# Substitutions in a minibinder against a bacterial FHA domain-containing protein

Target, a bacterial FHA domain-containing protein: MVKLVLSFQGVLVREYALDRPVLTIGRHQENDIVIDHMGVSGTHARVAVDGQSVILTDLRSTNGTYVNGHRVTEAELRPNDWISIGKHILTFKAGAR

Starting minibinder: SAVRRREPYTPAEREYVPEVLLDFLAPEAAELIREGREEEAVRRLRAQLARMRDVFSPEELEEIFRANLREARRLARQ

Modelled complex:
Amino acid sequence: MVKLVLSFQGVLVREYALDRPVLTIGRHQENDIVIDHMGVSGTHARVAVDGQSVILTDLRSTNGTYVNGHRVTEAELRPNDWISIGKHILTFKAGAR
Amino acid sequence: SAVRRREPYTPAEREYVPEVLLDFLAPEAAELIREGREEEAVRRLRAQLARMRDVFSPEELEEIFRANLREARRLARQ
């Protein structure tokens, strides 16, 4: 089971199962993971599941996408990586149930 | 693979990341402190901050650590 756990100021907002090959992240409601905050681009980033790999890609966002404090263009996610987008955190979970 | 390339940290990023960390890490540490597990809270804070040792100096990481522990203690008393 792989998922992204969205939090804001340390509080759980929602969990998103990565149950599709590609999920988009952004402010617009068309995104699979919607972060409705002014510091988030309309279509900010995407996560792609490719076999056993989960790849995060920044889609030329205004404020950037960060993994464990590092600004990234593209990164393979590892369990418990934290992704920051604006003031929101997405934590990657991949475990046996 | 990890990050494709390591990007230099801008002045704005150096301000942004500590603010986000405070909002993210201190509440989790506070929960552990309320449970009487402050030594574990300290250990986890240090482990998380160690992930950024190539972005922040040891002195900066210590300042960020102290800010997070202070906030966690404050939150735990609420």
């Amino acid at each position: 089971m792989v998922k992204l756990v969205l939090s804001f100021q340390g509080v759980l907002v929602r969990e998103y199962a990565l149950d599709r090959p590609v999920l988009t992240i952004g402010r617009h409601q068309e995104n699979d993971i919607v972060i409705d905050h002014m510091g988030v681009s309309g279509t900010h980033a995407r996560v792609a599941v490719d076999g056993q790999s989960v790849i995060l890609t920044d889609l030329r966002s205004t404020n950037g996408t960060y993994v464990n404090g590092h600004r990234v263009t593209e990164a393979e996610l590892r369990p418990n990586d934290w992704i920051s987008i604006g003031k929101h955190i997405l934590t990657f979970k991949a475990g046996a149930r | 693979s990890a990050v494709r390339r390591r990007e230099p940290y801008t002045p704005a990023e150096r301000e942004y990341v500590p603010e986000v960390l405070l909002d993210f890490l201190a509440p989790e540490a506070a929960e552990l402190i309320r449970e009487g597990r402050e030594e574990e809270a300290v250990r986890r804070l240090r482990a998380q901050l160690a992930r950024m040792r190539d972005v922040f100096s040891p002195e900066e990481l210590e300042e960020i650590f102290r800010a997070n522990l202070r906030e966690a203690r404050r939150l735990a008393r609420q």

All structures and outcomes here are unverified predictions from a structural model, not measurements.

## Trial 1: V17I and L21I

Problem: Does V17I with L21I improve predicted binding over the starting design?

Solution: Yes, and this variant becomes the parent sequence. In the binder's first helix, the larger I17 still rests on target Y66 and also reaches G69, while I21 gives up leucine's contact with target W82. Neither substitution can be credited alone.

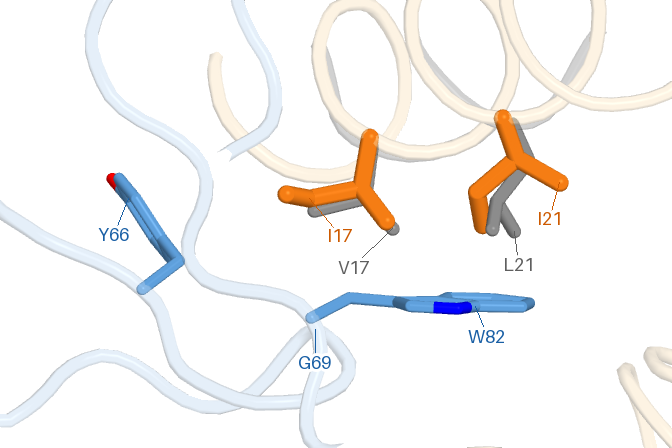
V17I and L21I near target Y66, G69 and W82, with old side chains gray, new ones orange and target residues blue. These views use one predicted model apiece and draw its polar contacts as dashes; the text follows the consensus of the predictions, so the two can differ.

## Trial 2: F24K

Problem: Does F24K do anything to modelled binding?

Solution: Yes, it strengthens it greatly and is carried forward. Lysine loses phenylalanine's contact with target S7 but still lies against W82 and I89. The binder shifts, and its Y16 regains a hydrogen bond to target S84. A flexible chain with a polar tip may suit this site better than a ring.

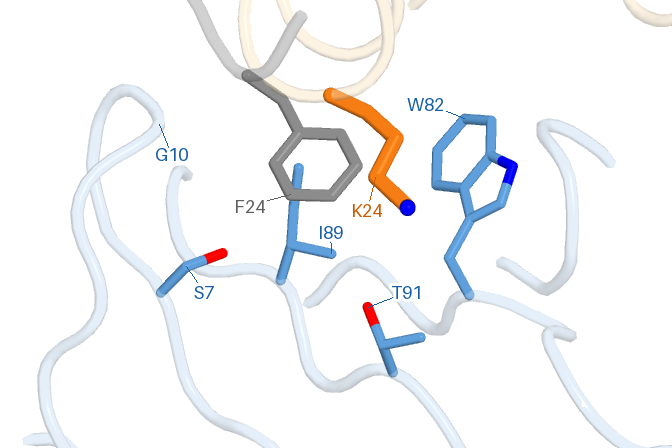
F24K near target W82, I89 and T91.

## Trial 3: Y16F and D23G

Problem: Is the Y16F, D23G variant a predicted downgrade from the parent sequence?

Solution: Yes, a large one. Without a hydroxyl, binder F16 still touches target Y66 but loses the hydrogen bonds to S84 and the G86 backbone. G23 trades contact with target Q9 for a backbone hydrogen bond to G10. The missing hydroxyl is a plausible cause, though glycine may also loosen the helix.

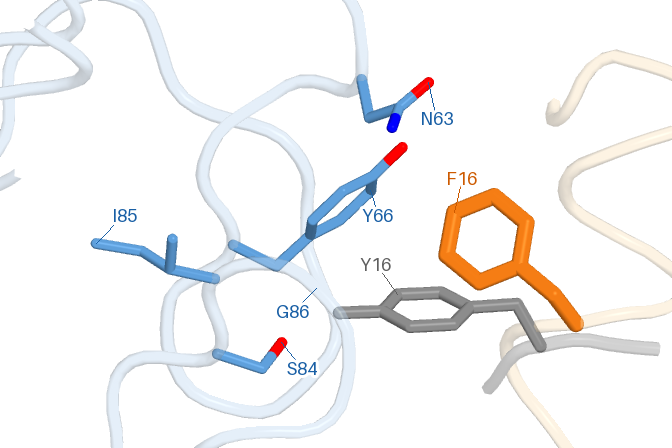
Y16F near target Y66, S84 and G86.

## Trial 4: S1M, E13D and R51Q

Problem: Are S1M, E13D and R51Q together expected to improve binding?

Solution: Yes, and all are kept. Unlike serine, binder M1 settles against target V67, H70 and A75, and the neighboring A2 pairs backbones with target E76. D13 keeps the hydrogen bond to target Y66 and adds a salt bridge to R71. Q51 turns a glancing contact with target H70 into a hydrogen bond involving the backbone. Any of these could contribute.

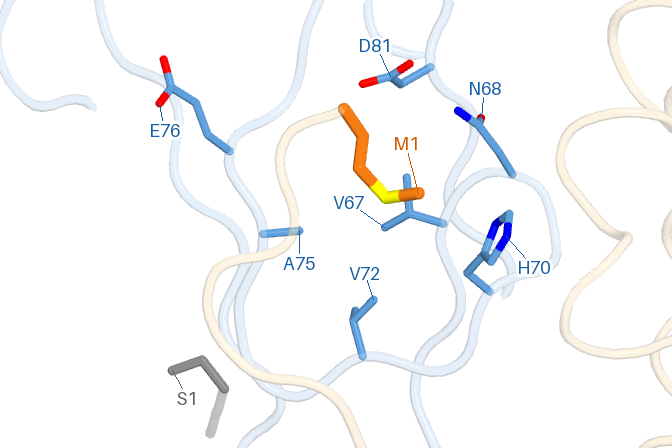
S1M near target V67, H70 and A75, with the old binder overlaid on the new pose.

## Trial 5: P18A, M52Q and V55I

Problem: Do P18A, M52Q and V55I change predicted binding?

Solution: Yes, they strengthen it and join the parent sequence. In the second helix, Q52 exchanges methionine's contacts with target G69 and H70 for a hydrogen bond to the N68 backbone, while the longer I55 reaches H70. Position 18 stays off the interface, though alanine generally suits helices better than proline. Binder V3 also gains backbone pairing with target T73.

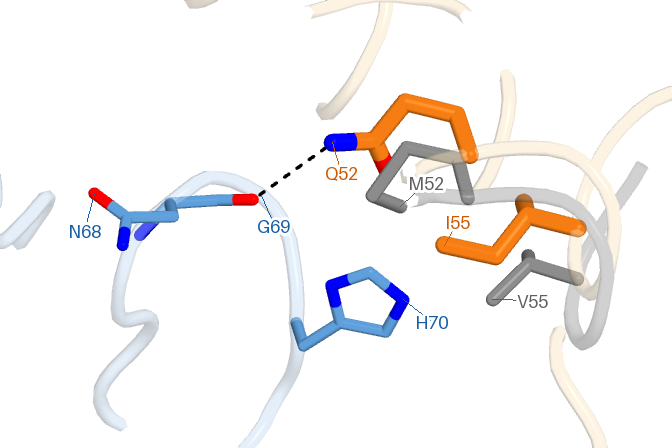
M52Q and V55I near target N68, G69 and H70.

## Trial 6: E7D, I17L and Q52Y

Problem: Should E7D with I17L and Q52Y count as a predicted downgrade?

Solution: Yes, a severe one. L17 loses contact with target Y66. Y52 keeps the bond to the target's N68 backbone and presses against G69 and H70, while loop position 7 remains out of contact. The binder shifts and its V3 unpairs from target T73, perhaps because the new shapes fit poorly around G69.

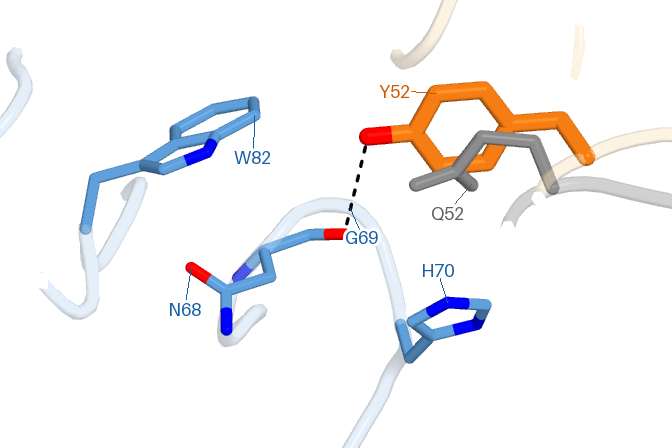
Q52Y near target N68, G69 and H70.

## Trial 7: V3E

Problem: Is V3E a predicted improvement over the parent sequence?

Solution: No, it is on par and is not kept. Valine pairs its backbone with target T73 and E74, whereas glutamate only grazes V72 and E74. Target R71 gains contact with binder Y9 and a salt bridge with D13, which may compensate.

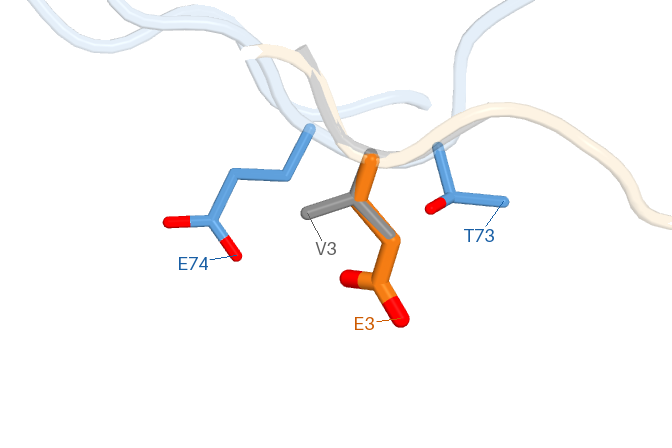
V3E near target T73 and E74.

## Trial 8: R5M, Y16H and Q51L

Problem: Do R5M, Y16H and Q51L affect computed binding?

Solution: Yes, they weaken it sharply. In the parent sequence, R5 lies against target R71 despite their like charges, Y16 hydrogen-bonds to target S84 and G86, and Q51 to target H70. The variant cannot be placed reliably, so the cause is uncertain, although histidine may be too short to replace tyrosine.

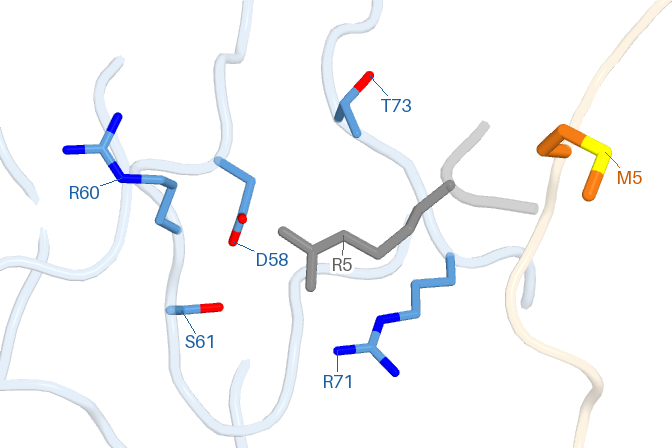
R5M near target R60, R71 and T73, with the variant overlaid on the earlier pose.

## Trial 9: R4M, D13N and K24T

Problem: Is the R4M, D13N, K24T variant expected to be a downgrade?

Solution: Yes, a large one, with no trustworthy bound arrangement. In the parent sequence, R4 meets target H70, D13 brushes Y66, and K24 lies across W82 and I89, by now hydrogen-bonding to T91 as well. Threonine probably lacks that reach, but its effect is not isolated.

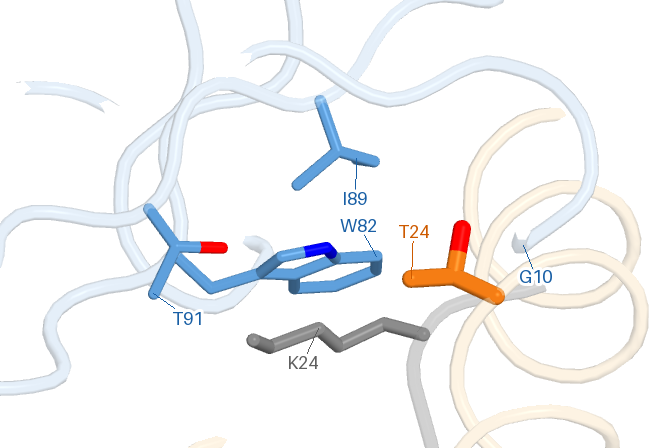
K24T near target W82, I89 and T91.

## Trial 10: K24F

Problem: Does K24F improve modelled binding?

Solution: No, it is a step backward. Phenylalanine still covers target W82 and I89 but cannot hydrogen-bond to T91. Together with trial 2, this suggests that lysine offers more here than nonpolar contact alone.

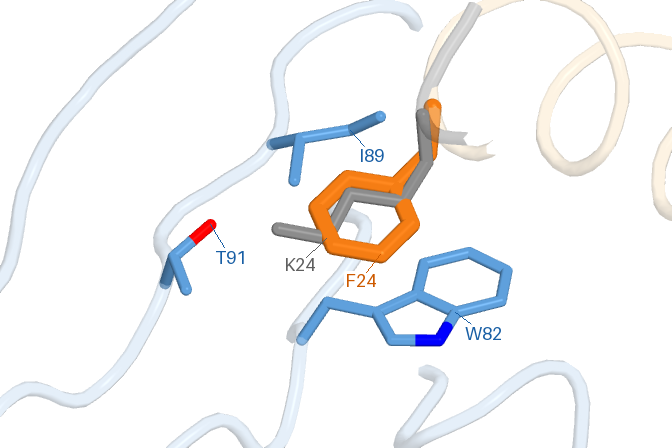
K24F near target W82, I89 and T91.

## Trial 11: M1L, R5L and V20N

Problem: Do M1L, R5L and V20N alter predicted binding?

Solution: Yes, they weaken it greatly, leaving the binder's placement uncertain. In the parent sequence, M1 pairs backbones with target E76, R5 touches R71, and V20 sits against W82 and S84. Polar asparagine may suit that tryptophan surface poorly, though either leucine could share the blame.

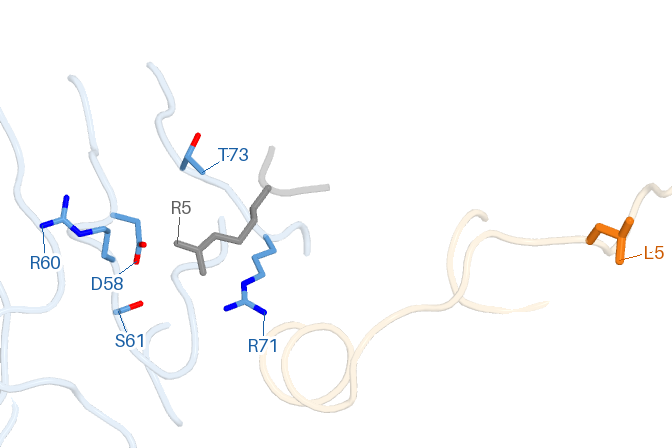
R5L near target R60, R71 and T73, with the variant overlaid on the earlier pose.

## Trial 12: I17V and E19K

Problem: Is I17V with E19K a computed downgrade?

Solution: Yes, a steep one. V17 retains isoleucine's contacts with target Y66 and G69, but K19 loses glutamate's salt bridge to target K87, and several contacts near the binder's N-terminus disappear. Repulsion between the lysines is a plausible explanation.

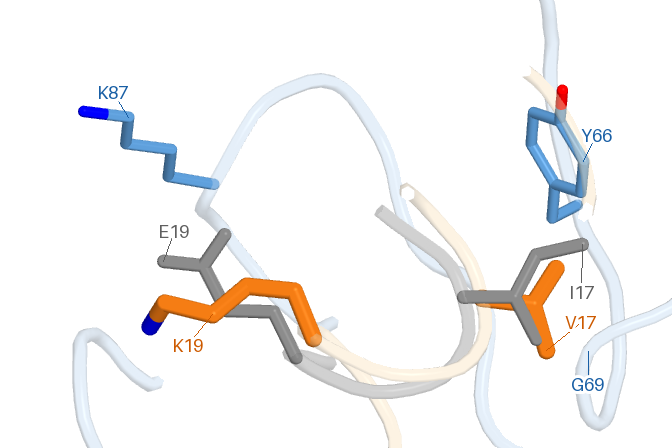
I17V and E19K near target Y66, G69 and K87.

## Trial 13: M1R, R4H and E19D

Problem: Do M1R, R4H and E19D improve predicted binding?

Solution: No, the variant is on par, and the parent sequence stays. R1 preserves backbone pairing with target E76, and H4 still touches target H70. The shorter D19 loses the salt bridge to target K87, while binder D13 gains one to target R71. The K87 bridge thus seems dispensable here, so its loss alone may not explain trial 12.

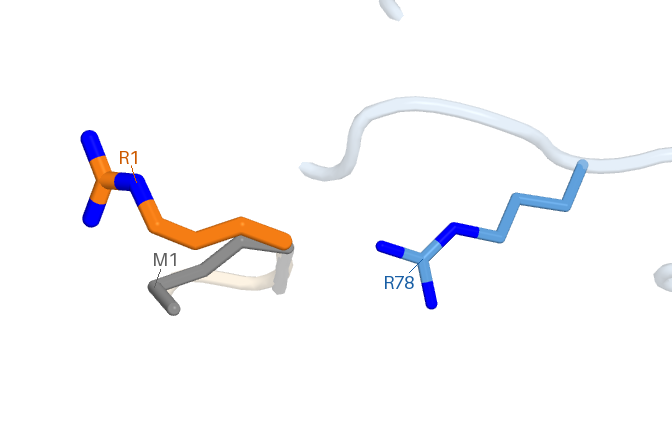
M1R near target R78.

## Trial 14: V3R and Y9F

Problem: Does V3R with Y9F do anything to expected binding?

Solution: Yes, it weakens it substantially. R3 loses valine's backbone pairing with target T73 and E74, and binder R5 pairs with T73 instead, suggesting that the strand slips. F9 loses tyrosine's hydrogen bond to the target's R71 backbone. Either change could be responsible.

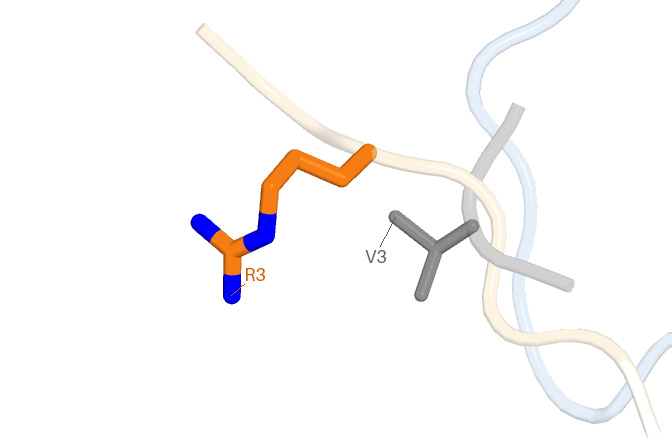
V3R with the old binder overlaid on the new pose and no target residue close enough to draw.

## Trial 15: E7D, I17V and E19K

Problem: Are E7D, I17V and E19K together a predicted downgrade?

Solution: Yes, a large one, and no reliable complex emerges. In the parent sequence, E7 makes no lasting contact, I17 meets target Y66 and G69, and E19 pairs with target K87. The result echoes trial 12 without separating the shared substitutions.

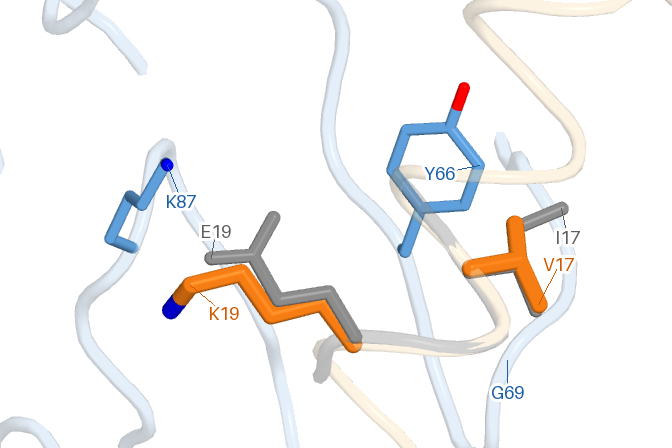
I17V and E19K near target Y66, G69 and K87, with the variant overlaid on the earlier pose.

## Trial 16: R4Y and K24W

Problem: Is R4Y with K24W a modelled improvement?

Solution: No, it is a long step backward. Position 4 moves from target H70 to V67 and A75, and W24 touches target W82 and I89 without lysine's bond to T91. The binder shifts, its R5 replacing V3 opposite target T73. Either ring may force this rearrangement.

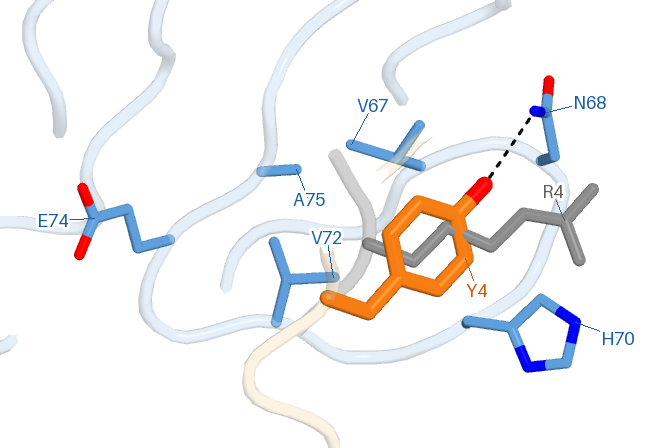
R4Y near target V67, H70 and A75, with the old binder overlaid on the new pose.

## What the predictions favor

The best design comes from trial 5 and is predicted to bind far better than the start: MAVRRREPYTPADREYIAEVILDKLAPEAAELIREGREEEAVRRLRAQLAQQRDIFSPEELEEIFRANLREARRLARQ

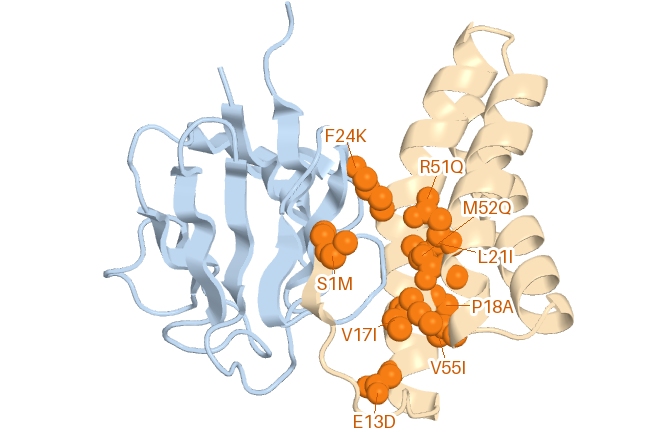
The final complex, with the target pale blue, the binder pale orange and side chains that differ from the start as orange spheres.

In the binder's first helix, the predictions most clearly favor lysine at position 24, long enough to cross target W82 and I89 and polar enough to bond with T91. Evidence from combined substitutions also favors Y16, with its hydroxyl toward target S84 and G86, branched nonpolar residues at 17, 20 and 21 against target Y66 and W82, and an acidic residue at 19.

In the second helix, they favor polar Q51 and Q52 and nonpolar I55 along the target's N68 to H70 loop. The binder's N-terminal strand pairs with the target backbone at T73, E74 and E76 and tolerates some side-chain changes.

The predictions argue against aromatic rings at binder position 24 and, less directly, against removing the Y16 or Y9 hydroxyl, placing lysine at 19 or disturbing the strand's register.